Mutations in a nanobody against a PqqD family protein

The target is a PqqD family protein from an unclassified Sphingobacterium, and the binder is a nanobody.

Target sequence: MKIRSELTLRKIGDDYLIVEPDQGMVDFSRVFSLNHTAAYLFTQLQGKEFEMESAQMLLKERYGITEDVADRDSKTIIGLFRKENLLYP

Starting binder, the first parent sequence: QVQLAETGGGLVQPGGARTLSCAASESLSSIYSMGWYRQAPGKPRELVAEIDNGGRTKYGDSLKGRFTISRDNAANTVNLQMNNLAPEDTALYYCNAIKIGPFLSVGYWGQGTQVTVSS

A model of the two together, with the target as the first chain:
């Protein structure tokens, strides 16, 4: 799995935002608001080929949570990235 | 991912009426709010009307009373009834939808539909 390289995450105040870039004459912009946990996974995994286990390990190590919570939350977050086409096909 | 399609734009005489419709590619039950924004040439995009999944509405400060937003859950559409149109209502009208979640919230925009009120 790989996060689309053209997406830019920005922190504005307490908010984490991703804006899809304008691709020229036709403008289809989406704005994504991420919580701190989703933003962390995005920043750590962008630019890498990764497996689900990498996302799970990142949450476990960063937050000191149980393996079960890290597995659930990583699968939920990466599933949302896929559903919203933030990952390459 | 939600796709939005606006219809109902066109040329209108002053004092006329028009209904804009926005069709969503997902059930409105999965969408927190939908609304209409407009942008006239050389001006910033401004709120026209918004309706949430509970049916609560919000209108732009100068537009309340002439415009009515409604939702049709069976058709998966949100409609904007515009009455007593004037040249200052000439703008590109955009549909917007917001999905909210604990990890990720997403705002979607349509391509817009032009409303032109002749002067």
């Amino acid at each position: 799995m790989k996060i689309r390289s053209e997406l830019t995450l920005r922190k504005i105040g307490d908010d984490y935002l991703i804006v899809e870039p304008d691709q020229g004459m036709v403008d289809f912009s989406r704005v994504f608001s991420l919580n701190h946990t989703a933003a962390y996974l995005f920043t750590q995994l962008q630019g890498k080929e990764f497996e689900m286990e990498s996302a799970q390990m990142l949450l476990k190590e960063r937050y000191g949570i149980t393996e079960d919570v890290a597995d659930r939350d990583s699968k939920t977050i990466i599933g949302l990235f896929r559903k919203e086409n933030l990952l390459y096909p | 991912q939600v796709q939005l399609a606006e219809t109902g734009g066109g040329l209108v005489q002053p004092g006329g009426a028009r209904t804009l419709s926005c069709a969503a590619s997902e059930s409105l039950s999965s969408i927190y709010s939908m609304g209409w924004y407009r942008q006239a040439p050389g001006k910033p995009r401004e709120l026209v009307a918004e309706i949430d999944n509970g049916g609560r509405t919000k209108y732009g400060d100068s537009l309340k009373g002439r415009f009515t937003i409604s939702r049709d859950n069976a058709a998966n559409t949100v409609n904007l009834q515009m009455n007593n149109l004037a040249p200052e209502d000439t703008a590109l009208y955009y549909c917007n939808a917001i999905k909210i979640g604990p990890f990720l919230s997403v705002g979607y925009w349509g391509q817009g539909t032009q409303v032109t009120v002749s002067s």

Nothing here is measured: the structures are modelled, and each reported effect rests on how a structure prediction model rates the interface.

Q: Take the double mutant K99G, Y108H. Both positions are in the binder's CDR3. Lys99 holds its positive charge near another, the target's Lys83, while Tyr108 lies against the target's Arg30 and hydrogen-bonds to Glu84. What happens when the charge goes and the tyrosine becomes histidine?

A: Predicted affinity falls steeply, and the parent sequence stays. The model finds no placement it trusts, so there are no new contacts to read. Removing a likely repulsion does not rescue the pair, and which mutation costs more is unknown.

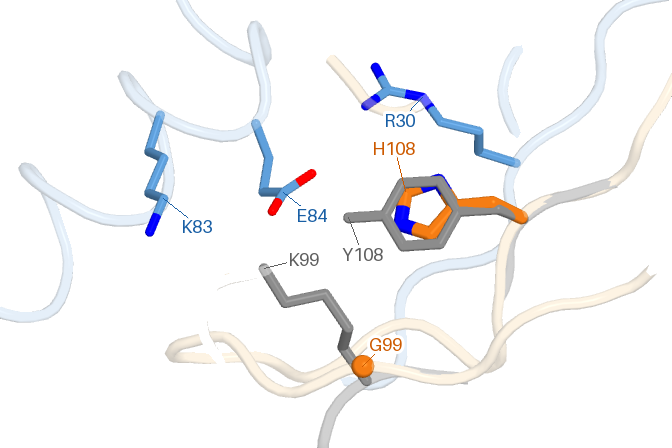
Close-up of K99G and Y108H laid onto the earlier design's pose, old side chains gray, new ones orange, and target residues Arg30, Lys83 and Glu84 blue. The close-ups each come from a single predicted structure, whose polar contacts are dashed; the text follows the consensus of the predictions, so the two can differ.

Q: Next comes F103M, L104Q, Y108G, all in CDR3. Phe103 shares a backbone-to-backbone hydrogen bond with the target's Asn35 and rests on Asp73, Thr76, Ile77 and Leu80. Leu104 sits against Phe32, Leu34 and Leu80. Tyr108 has the contacts already described. Can this trio replace them?

A: There is a large predicted loss, again without a dependable pose, and the mutant is dropped. Two aromatic rings disappear at once, which probably strips away useful contact surface, though the three mutations cannot be separated.

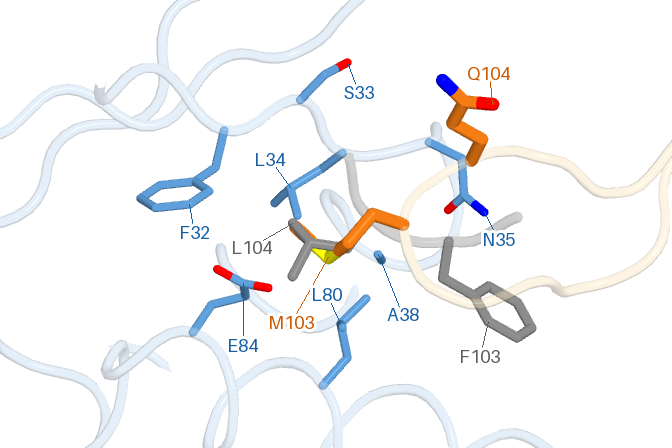
Close-up of F103M and L104Q, with target residues Phe32, Ser33, Leu34, Asn35, Ala38, Leu80 and Glu84.

Q: Suppose the ring moves instead: L104Y, Y108N. Position 104 faces the target's Phe32, Leu34 and Leu80, and position 108 faces Arg30 and Glu84. Does an aromatic residue serve as well at 104?

A: Not in this combination. Predicted affinity drops by a wide margin, the modelled complex is unreliable, and the parent sequence is kept. Tyrosine is bulkier than leucine and may fit poorly here, but Y108N also removes a ring, so the blame is shared.

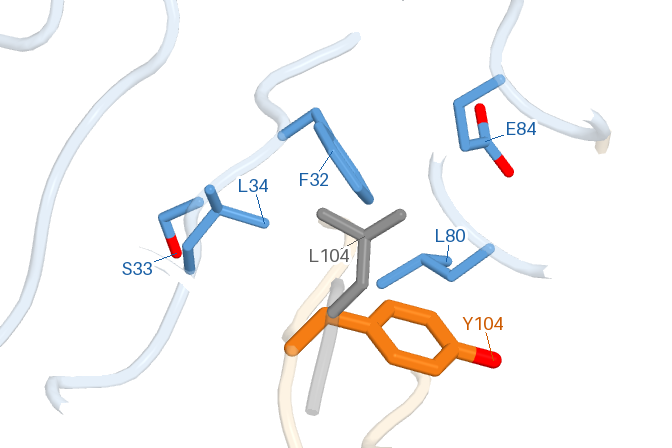
Close-up of L104Y, with target residues Phe32, Ser33, Leu34, Leu80 and Glu84.

Q: Now consider F103Q, S105Y. Phe103 rests on the target's Asp73, Thr76, Ile77 and Leu80. Its CDR3 neighbour Ser105 forms a backbone-to-backbone hydrogen bond with Ser33, a contact that does not depend directly on its side chain. What do a polar 103 and a large 105 do?

A: They bring a severe predicted loss, and the parent sequence is unchanged. No trustworthy contacts emerge. Glutamine is polar and has no ring, so it is likely a weak match for Ile77 and Leu80, but the effect of S105Y is not isolated.

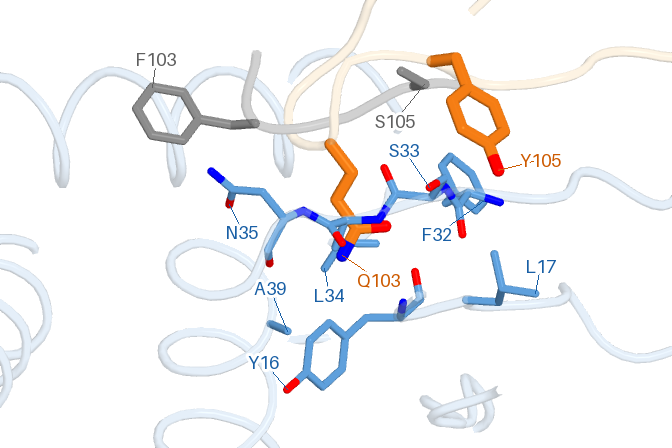
Close-up of F103Q and S105Y laid onto the earlier design's pose, with target residues Tyr16, Leu17, Phe32, Ser33, Leu34, Asn35 and Ala39.

Q: What if position 103 keeps its ring and gains only a hydroxyl, as in F103Y, V106R? Phe103 has the contacts just named, and Val106, also in CDR3, touches the target's Phe32 and Glu84.

A: Predicted affinity falls far below that of the parent sequence, which remains in place. The model cannot settle the complex. Arginine places a charge where a small greasy side chain met Phe32, a plausible cost, but the pair leaves F103Y untested on its own.

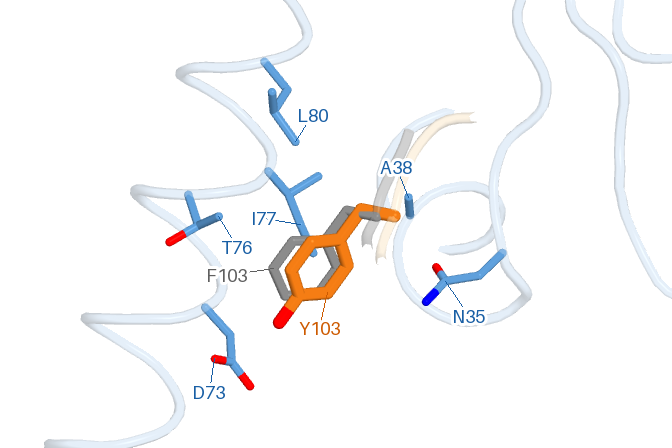
Close-up of F103Y, with target residues Asn35, Ala38, Asp73, Thr76, Ile77 and Leu80.

Q: Would purely greasy side chains do? The mutant F103I, Y108L replaces the ring near the target's Ile77 and Leu80 with isoleucine, and the ring against Arg30 with leucine.

A: The predicted loss is large, and neither mutation is carried forward. Once more the pose is too uncertain to interpret. Both replacements are hydrophobic but not aromatic, which suggests that greasiness alone may not replace the rings.

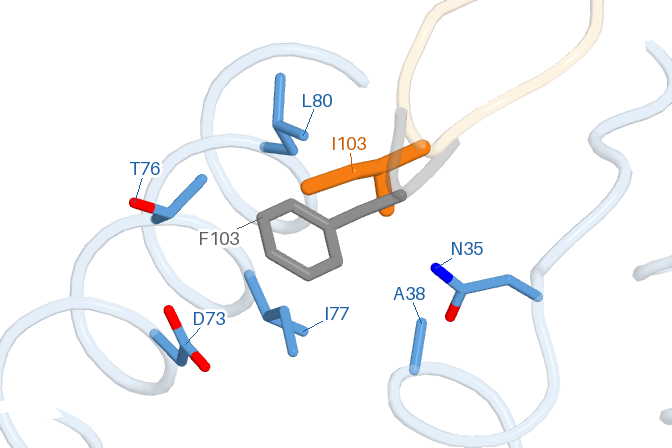
Close-up of F103I, with target residues Asn35, Ala38, Asp73, Thr76, Ile77 and Leu80.

Q: Consider two tyrosines side by side: F103Y, L104Y. Phe103 rests on the target's Asp73, Thr76, Ile77 and Leu80, and Leu104 on Phe32, Leu34 and Leu80. Do two added hydroxyls help?

A: Predicted affinity falls, though less drastically than for the earlier mutants, and the parent sequence holds. This time the contacts can be read. Tyr103 keeps its backbone bond to Asn35, gains a hydrogen bond to Asp73 and reaches Asn35 and Thr37, but leaves Leu80. Tyr104 loses Leu34. Elsewhere, the binder's Gln1 no longer meets Arg30, while Trp109 picks up Ser29. The new hydrogen bond evidently does not make up for the rest.

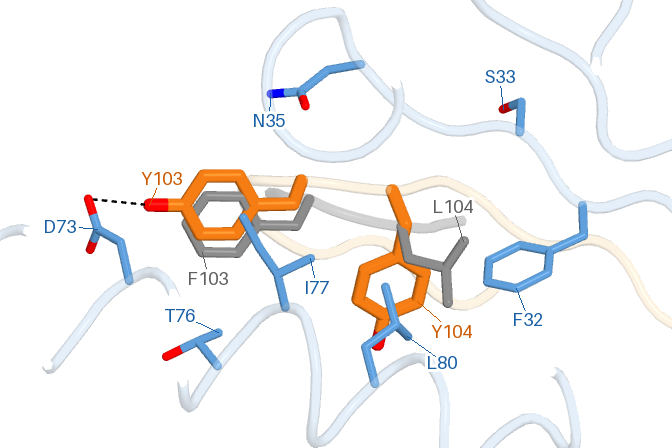
Close-up of F103Y and L104Y, with target residues Phe32, Ser33, Asn35, Asp73, Thr76, Ile77 and Leu80.

Q: What about a larger ring beside a new charge, P102R, F103W? Pro102, in CDR3, offers a backbone hydrogen bond to the target's Asn35. Phe103 has its familiar contacts.

A: Predicted affinity rises, and both mutations enter the parent sequence. Arg102 keeps the backbone bond. Trp103 keeps its own bond to Asn35 and still rests on Asp73, Ile77 and Leu80, exchanging Thr76 for Thr37. Val106 now also meets Arg30. Tryptophan's broad aromatic surface may help, but P102R arrives with it.

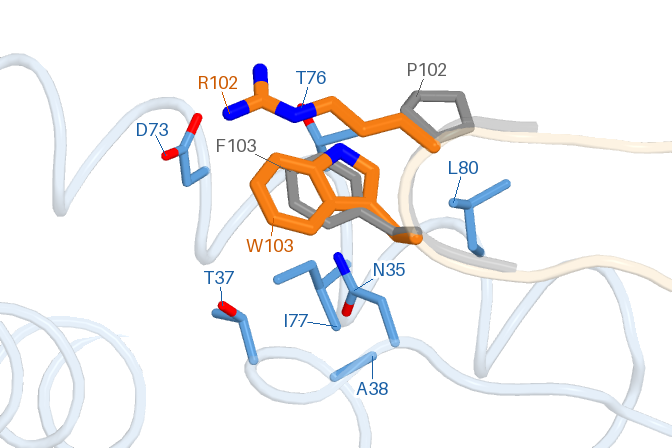
Close-up of P102R and F103W, with target residues Asn35, Thr37, Ala38, Asp73, Thr76, Ile77 and Leu80.

Q: In this new parent sequence, Leu104 touches the target's Phe32, Leu34, Leu80 and Glu84. With an acid nearby, could a positive charge work there? The mutant is L104R, Y108N, and Tyr108 still meets Arg30 and Glu84.

A: A steep predicted loss follows, and the parent sequence stands. No reliable pose shows whether Arg104 ever reaches Glu84. Placing a charge among Phe32, Leu34 and Leu80 is a likely penalty, with Y108N a possible second one.

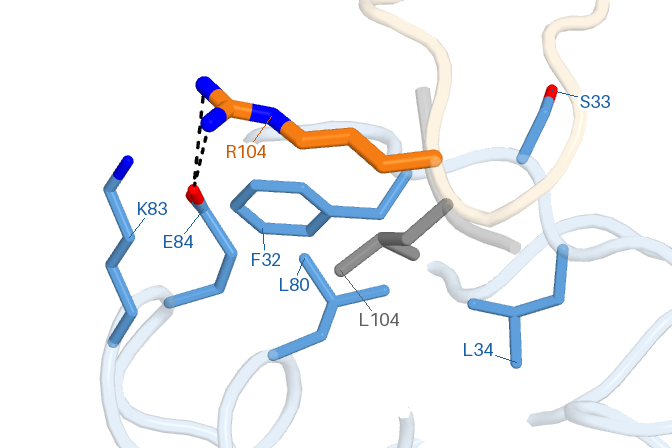
Close-up of L104R, with target residues Phe32, Ser33, Leu34, Leu80, Lys83 and Glu84.

Q: Three mutations come next: N53K, W103Y, V106T. Asn53, in CDR2, has no steady contact with the target. Trp103 rests on Thr37, Asp73, Ile77 and Leu80, and Val106 on Arg30, Phe32 and Glu84. How does the set fare?

A: Predicted affinity falls heavily, and none of the three is kept. The contacts dissolve into uncertainty. Threonine is close to valine in size but more polar, so it may suit Phe32 less well; the smaller ring at 103 is an equally open suspect.

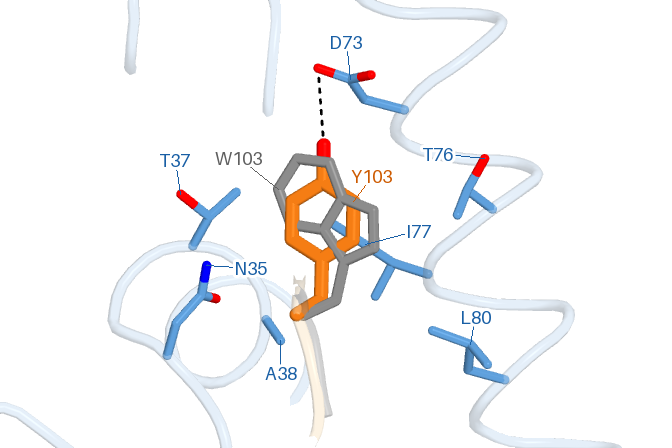
Close-up of W103Y, with target residues Asn35, Thr37, Ala38, Asp73, Thr76, Ile77 and Leu80.

Q: Does leucine fare differently from tyrosine at 103? Here it comes with an acid: W103L, G107D. Gly107, in CDR3, forms a backbone-to-backbone hydrogen bond with the target's Val31.

A: The result is another large predicted loss, with no interpretable pose, and the parent sequence is retained. Leucine gives up tryptophan's aromatic surface, a probable cost, while the share due to the aspartate cannot be told.

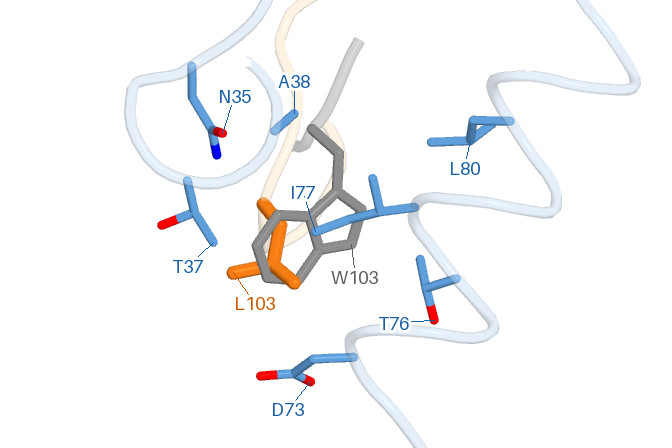
Close-up of W103L, with target residues Asn35, Thr37, Ala38, Asp73, Thr76, Ile77 and Leu80.

Q: Now a modest enlargement at 106 and a neutral polar side chain at 107: V106I, G107Q. Val106 lies against the target's Arg30, Phe32 and Glu84, and Gly107 pairs with Val31 through its backbone. What changes?

A: There is a predicted gain, and both mutations join the parent sequence. Ile106 touches the same three residues, and Gln107 keeps the backbone pairing. Tyr108 loses its hydrogen bond to Glu84, so that bond seems dispensable here. Isoleucine's extra hydrophobic bulk may help, but the contacts listed do not explain the gain.

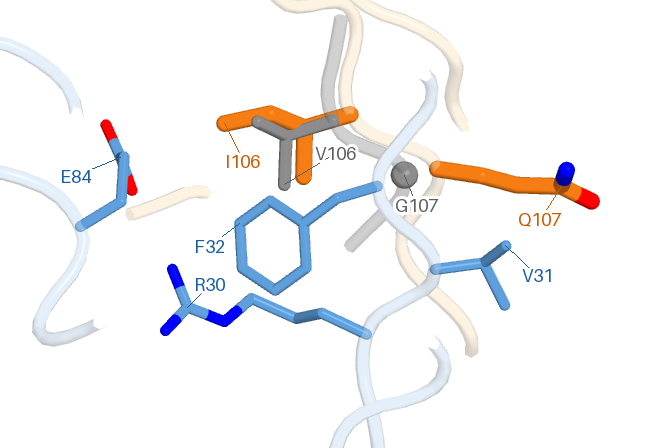
Close-up of V106I and G107Q, with target residues Arg30, Val31, Phe32 and Glu84.

Q: What if one position returns to phenylalanine and the other to glycine, as in W103F, Q107G? Trp103 rests on the target's Thr37, Asp73, Ile77 and Leu80, and Gln107 holds Val31 by its backbone.

A: Predicted affinity falls sharply, and the parent sequence keeps Trp103 and Gln107. Yet the pose is readable. Both backbone bonds survive, Phe103 trades Leu80 for Thr76, and Arg102 gains a salt bridge with Asp73. Leu104 leaves Glu84. These small shifts do not account for so large a loss.

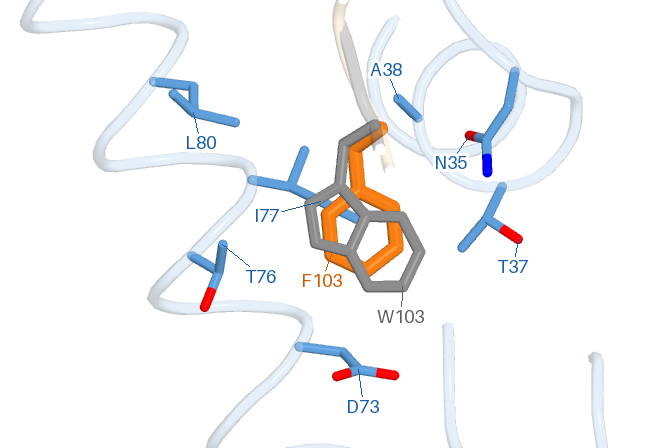
Close-up of W103F, with target residues Asn35, Thr37, Ala38, Asp73, Thr76, Ile77 and Leu80.

Q: Consider L104Y, I106A, Y108H. Leu104 meets the target's Phe32, Leu34, Leu80 and Glu84; Ile106 meets Arg30, Phe32 and Glu84; Tyr108 rests on Arg30. How much of this outlasts the swap?

A: Only part of it, and the predicted loss is large, so the parent sequence is unchanged. Tyr104 keeps Phe32 and Leu80, Ala106 keeps only Phe32, and His108 stays on Arg30. Trp103 also leaves Leu80, although Arg102 gains its salt bridge with Asp73. Alanine's small size probably explains the contacts lost at 106.

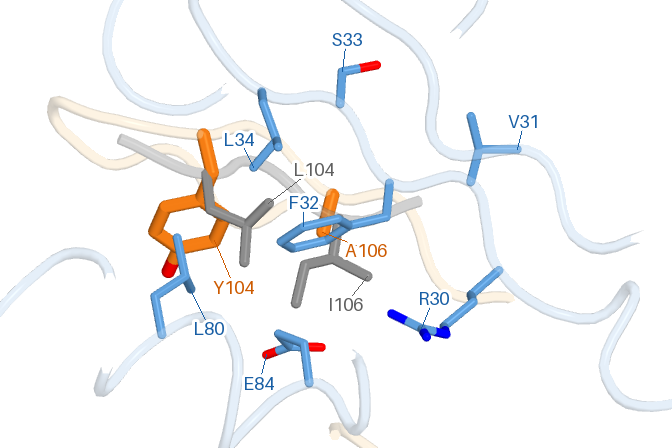
Close-up of L104Y and I106A, with target residues Arg30, Val31, Phe32, Ser33, Leu34, Leu80 and Glu84.

Q: W103F returns, now with Gln107 left in place, as part of K58R, W103F, L104N. Lys58, in CDR2, has no steady target contact. Trp103 and Leu104 have the contacts already given. What does a small polar residue do at 104?

A: In this company, predicted affinity rises, and all three mutations are carried forward. Arg58 still touches nothing steadily. Phe103 rests on Asn35, Thr37, Asp73, Thr76 and Ile77. Asn104 keeps Phe32 and Leu80 but gives up Leu34 and Glu84. Arg102 forms a salt bridge with Asp73, an attraction that may contribute, though it also appears in two mutants that lose.

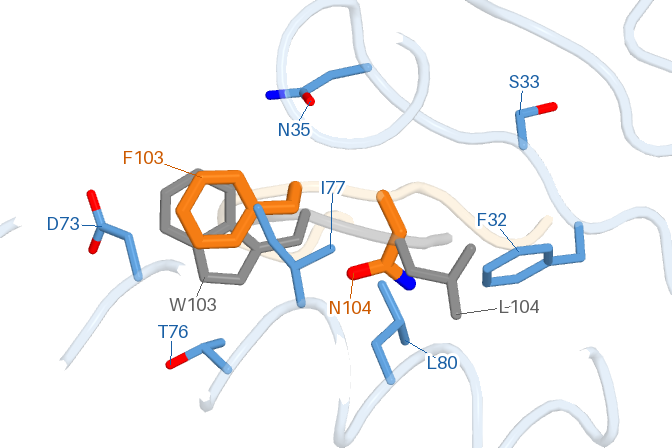
Close-up of W103F and L104N, with target residues Phe32, Ser33, Asn35, Asp73, Thr76, Ile77 and Leu80.

Q: Finally, F103Y, N104L, Q107G. Phe103 and Asn104 have the contacts just described, and Gln107 pairs with the target's Val31. Does restoring leucine and glycine, with tyrosine between Arg102 and Leu104, improve matters?

A: No: predicted affinity falls far, and the parent sequence survives. Tyr103 hydrogen-bonds to Asp73 and regains Leu80 but leaves Asn35's side and Thr37. Leu104 regains Leu34 and Glu84 but loses Leu80. Gly107 keeps its backbone bond. Arg102 loses the salt bridge with Asp73, which may be part of the cost.

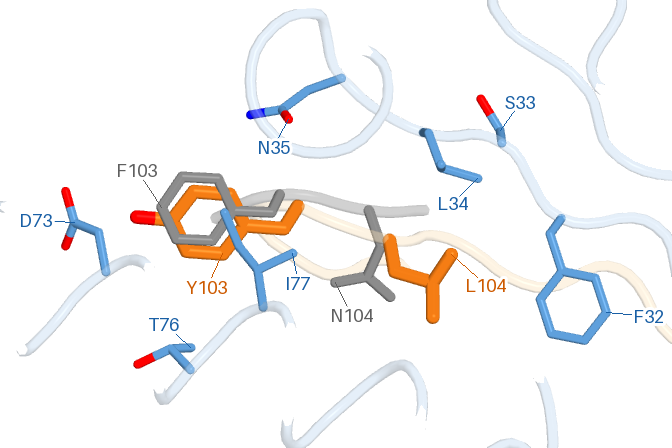
Close-up of F103Y and N104L, with target residues Phe32, Ser33, Leu34, Asn35, Asp73, Thr76 and Ile77.

The overall best is therefore the K58R, W103F, L104N mutant. Compared with the starting binder it carries K58R, P102R, L104N, V106I and G107Q, with Phe103 back where it began, and its predicted affinity is far higher. Whether it binds in reality is unknown.

Final binder: QVQLAETGGGLVQPGGARTLSCAASESLSSIYSMGWYRQAPGKPRELVAEIDNGGRTRYGDSLKGRFTISRDNAANTVNLQMNNLAPEDTALYYCNAIKIGRFNSIQYWGQGTQVTVSS

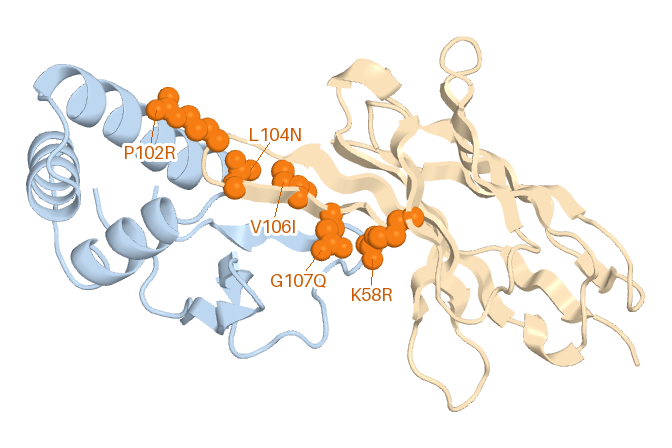
The whole final complex, target pale blue and binder pale orange, with the side chains that differ from the start as orange spheres.

What, then, does this target want from a binder? The predictions favor a CDR3 whose backbone pairs with the target's Val31, Ser33 and Asn35, with side chains chosen to suit each neighbour. At 103, they favor phenylalanine or tryptophan against Asp73 and Ile77. Tyrosine, leucine, isoleucine, methionine and glutamine appear only in mutants that lose, always with other mutations.

At 104, beside Phe32 and Leu80, leucine serves the earlier parents and asparagine the final one. Tyrosine, arginine and glutamine are better avoided, with the same caution about partners. At 106, the predictions favor a branched hydrophobic residue, valine or better isoleucine, over arginine, threonine or alanine. At 107, glutamine looks preferable: both mutants that restore glycine lose heavily, though never by that mutation alone. At 108, keep tyrosine against Arg30, since every mutant that replaces it loses. Arginine at 102 can reach Asp73, but that salt bridge does not secure a gain by itself.

The broader lesson is to match aromatic and hydrophobic side chains to the greasy patches, to be wary of charge at 104 and 106, and not to count on one added hydrogen bond to repay a poorer fit. Most of these mutations were tried together, so single mutants would be the natural next test.